# Swapping side chains on a minibinder for an ABC transporter ATPase

The target sequence comes from a multidrug ABC transporter ATPase of Brachybacterium: MSPRSQPADPVTGSDPPAVQFDGIGVVRDEAVLLLEATGSVDSGGILAVTGPNGAGKTTLLCTVAGILEPTSGQVRVNGRVPDDRDRAFRRSLAALIGPPQTARDLTIAEHLQFIAATWGARAGQAREKAGELLAELDIAQLGSRYPHELSSGQTQLASIALTLARPFDVLVLDEPEQRLDPDRLGLVIAALQRRTHEGAALMIASHSPRLVDELATDVLEIDW

The starting design is a 63-residue minibinder: MEEFLKMLRSLSKEELQKEAKKALKEFFKLMDDGNFDPNDPDQQEKLNRFYESTEVFEEVYLR

A model of the two together, with the target as the first chain:
């Protein structure tokens, strides 16, 4: 959550997009990872990023999440330059790009409780938040499991729960549909819809026509 | 308090997760019964150490 007291610069006359990127390009070791991308997403909106593997979808998400500095162009998240080393930035943006780093000796419920406490929950709130997330994704039975005891589909749902346990105005997800059967994908879609209804802006890279059709308010196709 | 943060930041990932698990158990033990006394300096120190460990743990994990 941004500490700014002013919603928008009066000169513009309107609220800026939650995410705004203009001419983003990324080159590493002489390889073009992302040629150029321009787009935005408003609070409560969902931008689906589509295109073939290797076209730069994950690279774009990494620049928005503050994991990767673009070679050219600019990206802003609620007016801030992304930097995942900055705790204030991490309070405003949660990302699931690749598997999260988990602690082998903590159960899934303990991870969720610890995340909630990290961001200010008291003990009862931390337990409640963890239970609610596990129930929302129909994985309450996995709370006592350790990360290595989960199947790949269970790991995907747990990873989504861990991401949703964080505070965010902006949520960035790279192929959240992976390894999920249709019923579980439906639970994820419903969970994401609830967050957009609450005002979150979502950027989702996806190959799932169902996810794009049911969630996206706008689509950016990356194909180069 | 600065010394405790320095110690936490010097830990390996494996050591840090052990400290985090300990801190989480102590946090729930301290807070579960509503018996927390904010005027007890030992209890207040335990709570402060817990929140500092969550900050370091989040910098390493759970991102």
């Amino acid at each position: 959550m941004s500490p700014r007291s002013q919603p928008a610069d009066p000169v513009t006359g309107s609220d800026p997009p939650a995410v705004q990127f203009d001419g983003i390009g990324v080159v590493r070791d002489e390889a073009v990872l992302l040629l150029e991308a321009t787009g935005s997403v408003d609070s409560g909106g969902i931008l689906a990023v589509t295109g073939p593997n290797g076209a730069g979808k994950t690279t774009l998400l990494c620049t928005v999440a503050g994991i990767l500095e673009p070679t050219s162009g600019q990206v802003r998240v609620n007016g801030r330059v992304p930097d995942d080393r900055d705790r204030a930035f991490r309070r405003s943006l949660a990302a699931l790009i690749g598997p999260p780093q988990t602690a082998r000796d903590l159960t899934i419920a303990e991870h969720l409780q610890f995340i909630a406490a990290t961001w200010g929950a008291r003990a009862g709130q931390a337990r409640e938040k963890a239970g609610e997330l596990l129930a929302e994704l129909d994985i309450a039975q996995l709370g006592s499991r350790y990360p290595h005891e989960l199947s790949s589909g269970q790991t995907q749902l747990a990873s989504i729960a861990l991401t949703l346990a964080r505070p965010f105005d902006v949520l960035v997800l790279d192929e959240p549909e992976q390894r999920l059967d249709p019923d579980r994908l439906g639970l994820v879609i419903a969970a994401l819809q609830r967050r957009t209804h609450e005002g979150a802006a979502l950027m989702i890279a996806s190959h799932s026509p169902r996810l794009v059709d049911e969630l996206a308010t706008d689509v950016l196709e990356i194909d180069w | 308090m600065e010394e405790f943060l320095k110690m936490l930041r010097s830990l390996s990932k494996e050591e840090l997760q052990k400290e985090a698990k300990k801190a989480l158990k102590e946090f729930f033990k301290l807070m579960d019964d509503g018996n927390f006394d904010p005027n007890d300096p030992d209890q207040q120190e335990k709570l402060n150490r817990f929140y500092e460990s969550t900050e370091v743990f989040e910098e390493v994990y759970l991102r």

The site on the target combines a loop, from Gln101 to Thr107, with a helical surface carrying hydrophobic Phe114, Ile115 and Ala117, fringed by arginines. The binder rests its second and third helices against it.

All structures and binding outcomes here are computed, with no experiment behind them. Each round applies one or two swaps to the current lead, which changes only when a variant ranks higher.

## Round 1: Leu24 to Tyr and Glu58 to Lys

Leu24 to Tyr with Glu58 to Lys gives a poorer predicted binder than the start. Leu24 normally lies against the target's Glu110 and Phe114, while Glu58 forms salt bridges with its Arg87, Arg90 and Arg166. The variant has no reliable pose. Lysine probably repels those arginines, but the bulky tyrosine could also contribute.

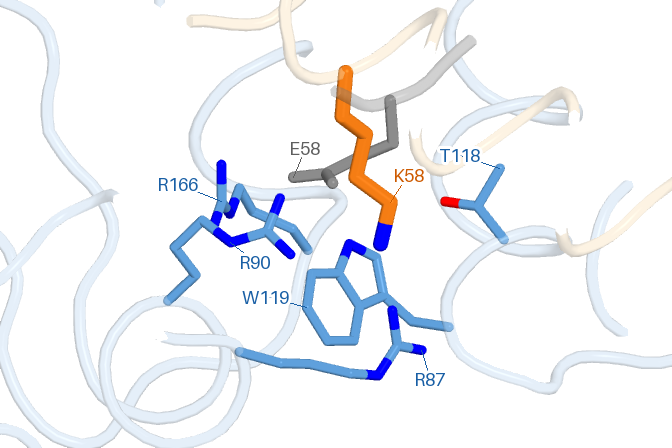
Glu58 to Lys, old side chain gray and new orange, with target Arg87, Arg90 and Arg166 in blue. Here and below, any dashes link polar atoms that lie close in one sampled model; only those that persist from model to model count as bonds in the text.

## Round 2: Lys21 to Val

Binding with Lys21 to Val is predicted to hold. Valine touches the target's Asp105 and Leu106, but gives up lysine's salt bridge to Glu110 and hydrogen bond to the Asp105 backbone. The binder's Gln17 also loses contact with Asp105. Those links seem dispensable here, but a tie leaves the lead unchanged.

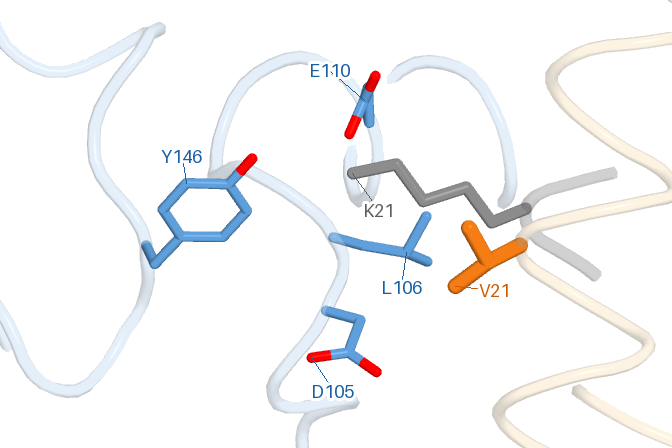
Lys21 to Val beside target Asp105, Leu106 and Glu110.

## Round 3: Ala20 to Tyr and Phe28 to Ile

With Ala20 to Tyr and Phe28 to Ile, the binder is expected to hold the target less firmly. In the lead, Ala20 meets target Phe114, and Phe28 covers target Gln113, Ala123 and Arg127. Tyrosine may crowd its spot, or isoleucine may underfill the other; without a dependable pose, neither is certain.

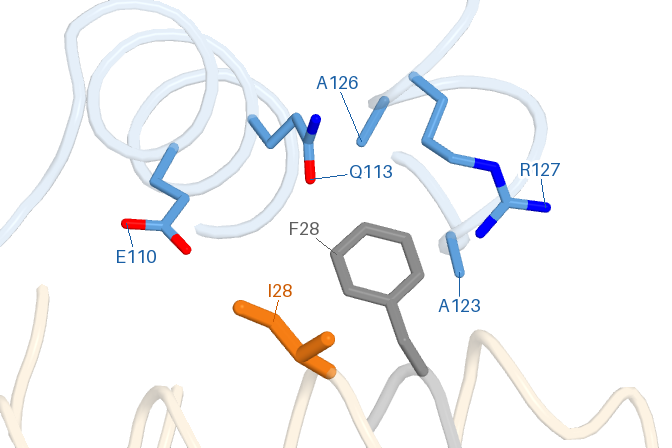
Phe28 to Ile near target Gln113, Ala123 and Arg127.

## Round 4: Lys21 to Met and Val60 to Asp

This round pairs Lys21 to Met with Val60 to Asp, and modelled binding is weaker. Methionine cannot keep the salt bridge to target Glu110, though valine managed without it. That casts suspicion on the new aspartate, but Val60 only grazes target Gln101 and the variant's placement is uncertain, so contacts do not settle it.

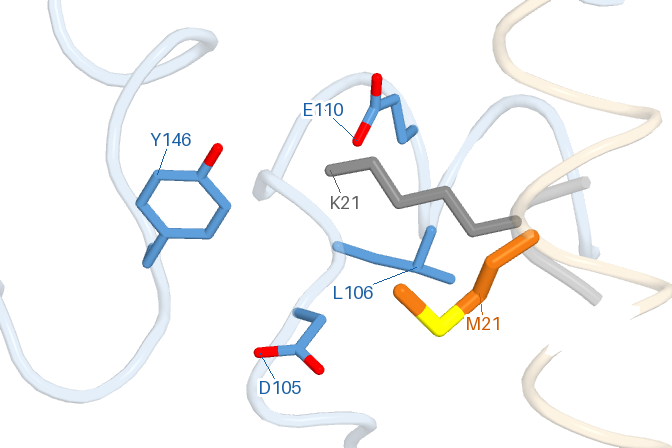
Lys21 to Met with target Asp105, Leu106 and Glu110.

## Round 5: Phe28 to Gln and Phe57 to Tyr

Phe28 to Gln plus Phe57 to Tyr is predicted to make a poorer binder. Phe57 sits against the target's Ala103, Leu106 and Phe114, a greasy patch where a hydroxyl may be unwelcome. Glutamine meanwhile removes the ring at position 28. No trustworthy pose emerges, and either swap could be responsible.

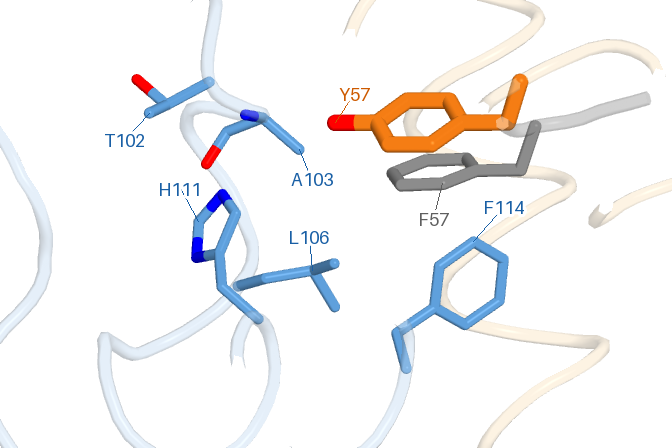
Phe57 to Tyr among target Ala103, Leu106 and Phe114.

## Round 6: Phe28 to Val

Computed binding worsens with Phe28 to Val. The variant cannot be placed reliably, but this time position 28 is isolated. Short, branched valine probably cannot span target Gln113, Ala123 and Arg127 as the flat ring does.

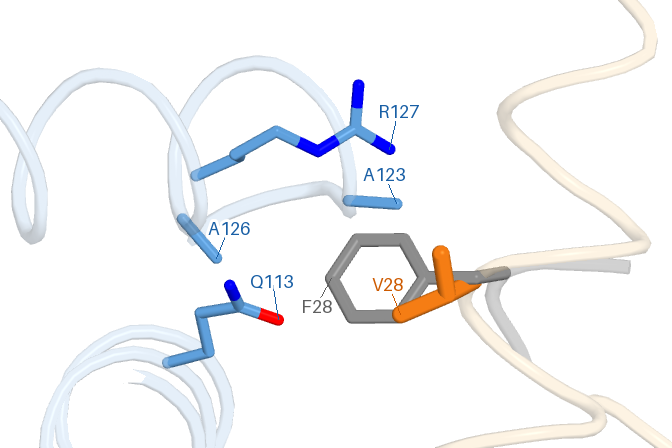
Phe28 to Val facing target Gln113, Ala123 and Arg127.

## Round 7: Leu62 to Phe

With Leu62 to Phe, the binder is expected to grip just as firmly. The ring keeps leucine's contacts with target His111 and Ile115 and adds Phe114, while a backbone hydrogen bond to target Gln101 disappears. Gain and loss may cancel, and Leu62 stays.

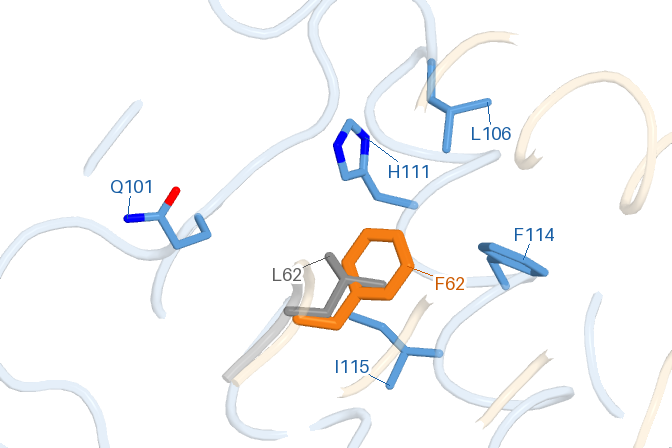
Leu62 to Phe beside target Gln101, His111, Phe114 and Ile115.

## Round 8: Gln17 to Ser

The Gln17 to Ser variant is predicted to bind more weakly than the current lead. Glutamine rests on target Ala103 and Asp105 and hydrogen bonds to the backbone of Arg104 and Asp105. Serine may struggle to anchor that loop in this design, though there is no firm pose to check.

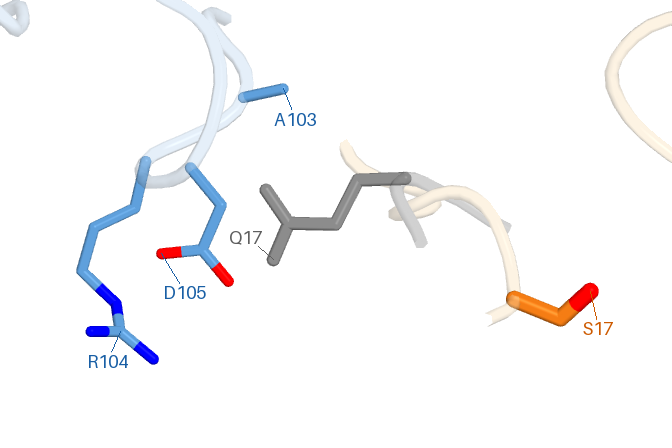
Gln17 to Ser, laid onto the earlier design's pose, with target Ala103, Arg104 and Asp105.

## Round 9: Gln17 to Glu

Gln17 to Glu leaves predicted binding on par with the current lead. Similar in shape to glutamine, glutamate keeps the modelled hydrogen bonds to the target loop's backbone. Its negative charge sits close to that of target Asp105, with no evident net cost. The lead keeps Gln17.

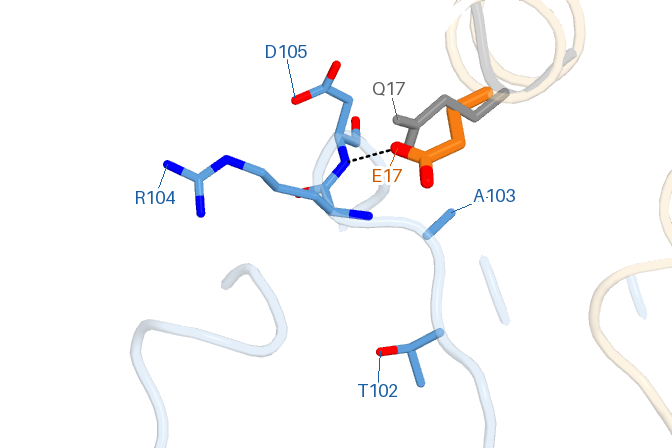
Gln17 to Glu against target Ala103, Arg104 and Asp105.

## Round 10: Phe57 to Val

Binding with Phe57 to Val is expected to worsen, and the variant's pose is unresolved. Valine is hydrophobic too, but likely too small to replace the ring's packing against target Ala103, Leu106 and Phe114.

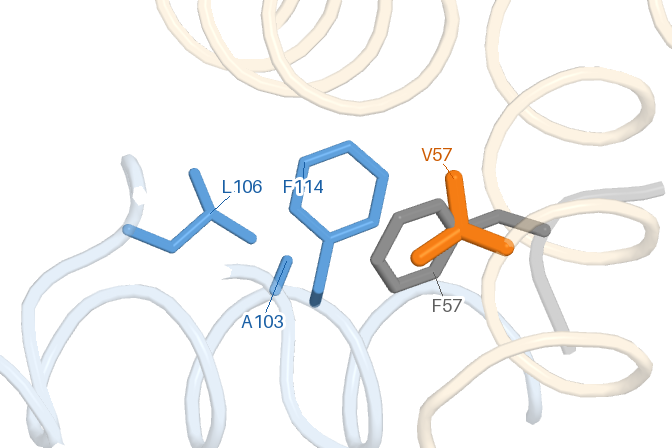
Phe57 to Val near target Ala103, Leu106 and Phe114.

## Round 11: Asp32 to Thr

With Asp32 to Thr, the binder's modelled hold loosens. Asp32, in a binder loop, forms a salt bridge with target Arg127 that neutral threonine cannot make. Losing that attraction is a plausible cause, although no convincing pose confirms it.

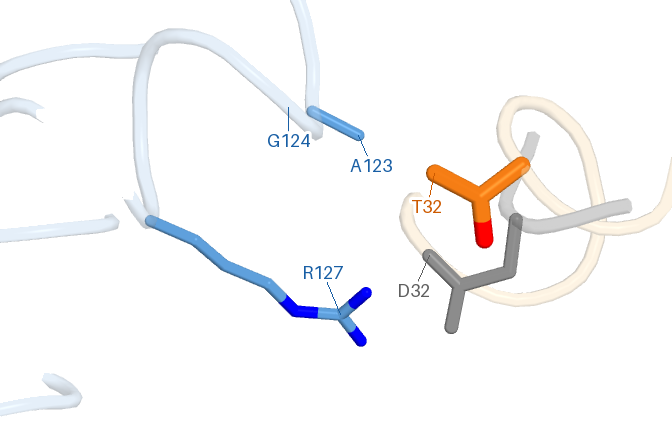
Asp32 to Thr beside target Ala123, Gly124 and Arg127.

## Round 12: Lys21 to Phe and Thr54 to Ser

Combining Lys21 to Phe with Thr54 to Ser yields a design predicted to bind about as strongly as the lead. Phe21 retains only the contact with target Leu106. Ser54 still meets target Phe114 and Thr118 and adds a hydrogen bond to the latter. Elsewhere, binder Tyr61 gains a backbone hydrogen bond to target Gln101, while binder Glu58 leaves target Trp119. These shifts may balance out; neither swap is kept.

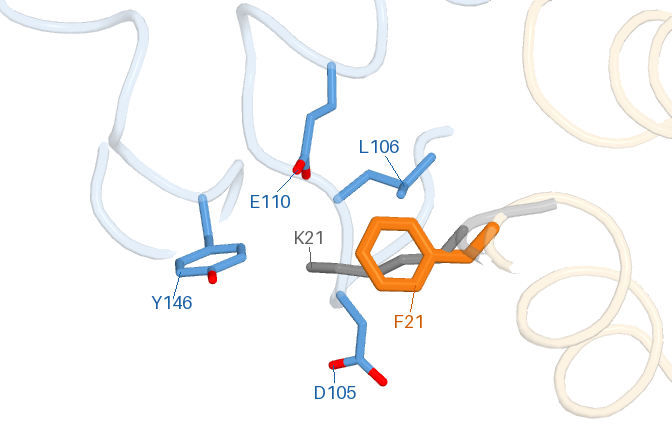
Lys21 to Phe with target Asp105, Leu106 and Glu110.

## Round 13: Phe27 to Trp

Phe27 to Trp makes a better predicted binder. Tryptophan keeps the contacts with target Arg122 and Ala123 and reaches Ala117 and Ala126 too. The small alanines probably leave room for its broader ring system to bury more surface. This variant becomes the current lead.

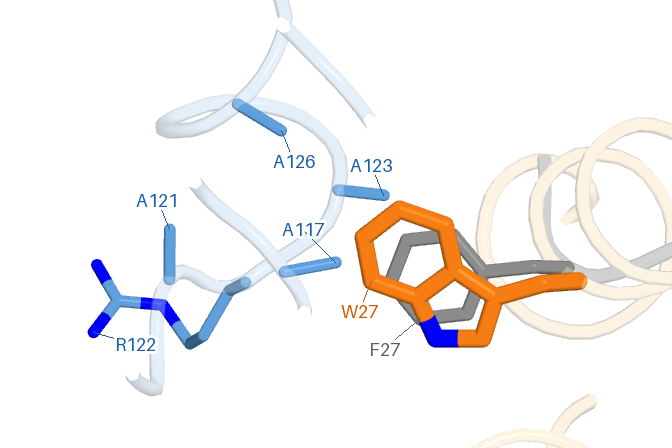
Phe27 to Trp among target Ala117, Arg122, Ala123 and Ala126.

## Round 14: Phe28 to Glu

Predicted binding drops with Phe28 to Glu. Where the ring covered target Gln113, Ala123 and Arg127, glutamate merely brushes Gln113 and forms no salt bridge with the arginine. This spot appears to need packing more than charge.

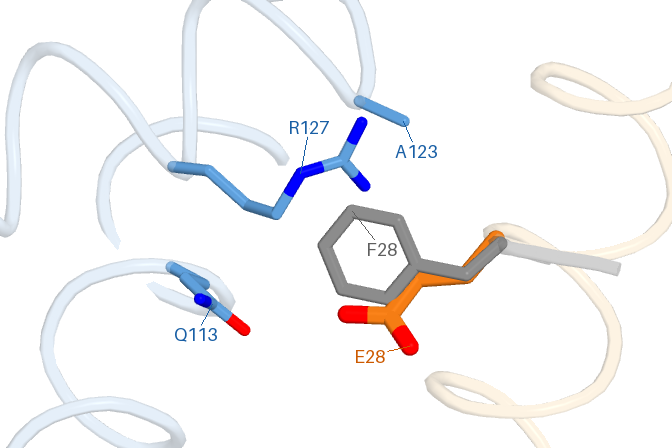
Phe28 to Glu near target Gln113, Ala123 and Arg127.

## Round 15: Gln17 to Met and Phe28 to Leu

With Gln17 to Met and Phe28 to Leu, the binder is expected to hold far less firmly. Methionine lacks the amide that bonded to the target loop, and leucine lacks the aromatic face. Weakening both regions may explain the large drop, but there is no reliable pose, and neither swap is tested alone.

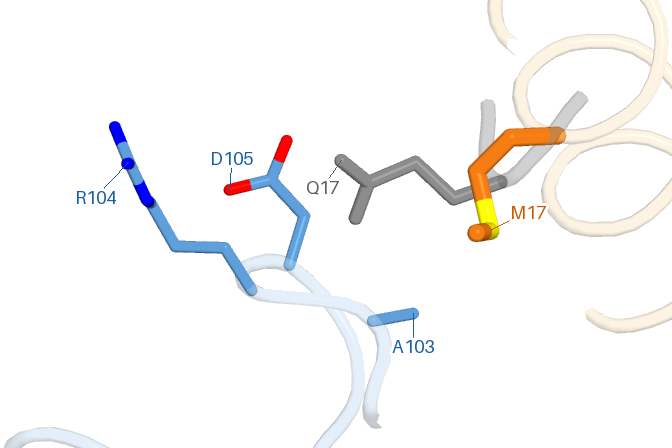
Gln17 to Met beside target Ala103, Arg104 and Asp105.

## Round 16: Ala20 to Leu

The Ala20 to Leu variant is predicted to bind far more strongly than the current lead. Its partner is still target Phe114, which leucine probably covers more fully than alanine's methyl group.

Other contacts shift too: binder Gln17, Lys21 and Met31 gain packing against target Arg104, Glu110 and Ala123, respectively. Binder Phe57 leaves target Ala103, Glu58 loses its bridge to target Arg166, and Leu62 its backbone bond to target Gln101. Leu20 joins Trp27 in the lead.

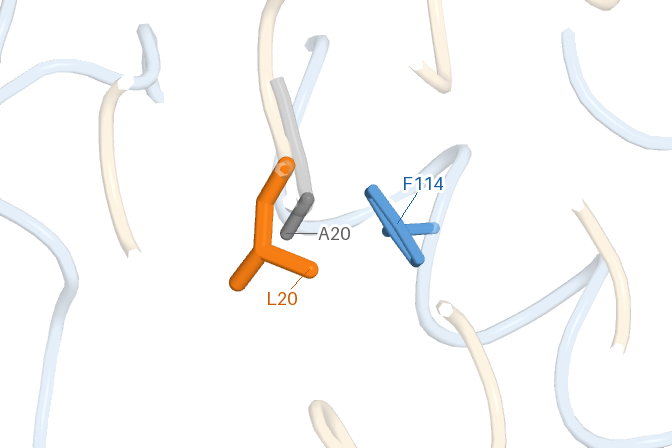
Ala20 to Leu against target Phe114.

## Round 17: Glu2 to Ser and Gln17 to Ser

Glu2 to Ser with Gln17 to Ser produces a better computed binder, and both are kept. Position 2 has no lasting target contact before or after. Ser17 stops packing against target Arg104, but preserves the bonds to the Arg104 and Asp105 backbone and adds one to the Asp105 side chain.

Gln17 to Ser alone ranked lower in round 8. Trp27 and Leu20 may now seat the binder so that serine fits, or Ser2 may help indirectly; this round cannot separate those possibilities.

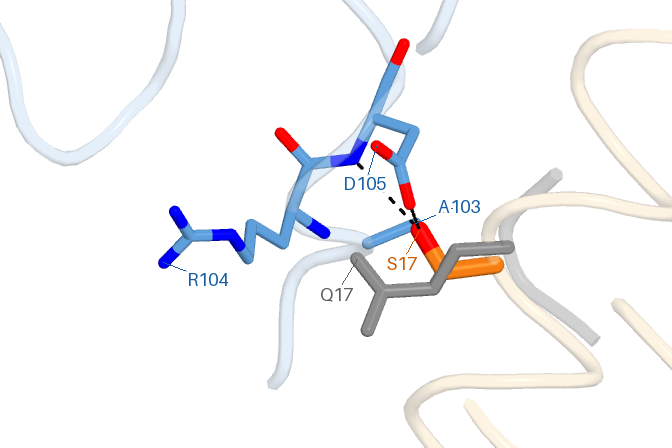
Gln17 to Ser with target Ala103, Arg104 and Asp105.

## The resulting design

The best design carries Glu2 to Ser, Gln17 to Ser, Ala20 to Leu and Phe27 to Trp. Its interface is modelled with confidence, and its predicted binding is far better than the start's.

Its sequence is: MSEFLKMLRSLSKEELSKELKKALKEWFKLMDDGNFDPNDPDQQEKLNRFYESTEVFEEVYLR

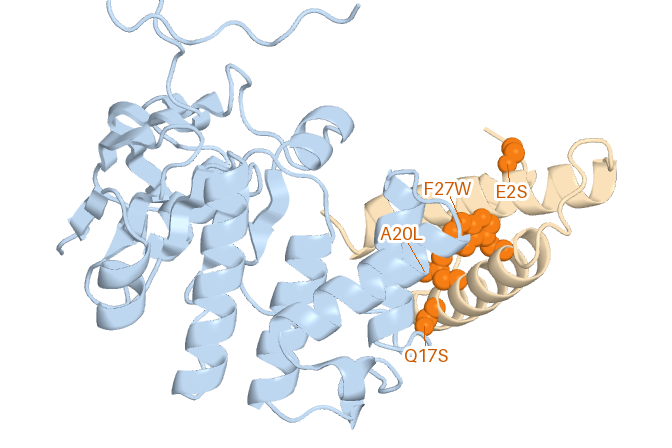
The whole final complex, target pale blue and binder pale orange, with side chains that differ from the start as orange spheres.

## What this target wants from a binder

The predictions favor generous hydrophobic packing from the binder's second helix: leucine at 20 against target Phe114, tryptophan at 27 over the target's alanines, and phenylalanine at 28 across target Gln113, Ala123 and Arg127. On the third helix, they favor keeping Phe57, also against target Phe114. Every variant replacing Phe28 or Phe57 ranks lower, so smaller or more polar residues there are best avoided. Extra bulk is not always rewarded, as phenylalanine at 62 only ties.

Around that core, they favor acids facing the target's arginines: Asp32 for Arg127 and, on less direct evidence, Glu58 for Arg87 and Arg90. Avoid removing or reversing those charges. Binder position 17 appears to need a polar side chain that bonds to the target loop's backbone, with serine's suitability depending on the rest of the design. Position 21 is more forgiving, and can lose its salt bridge with little predicted change.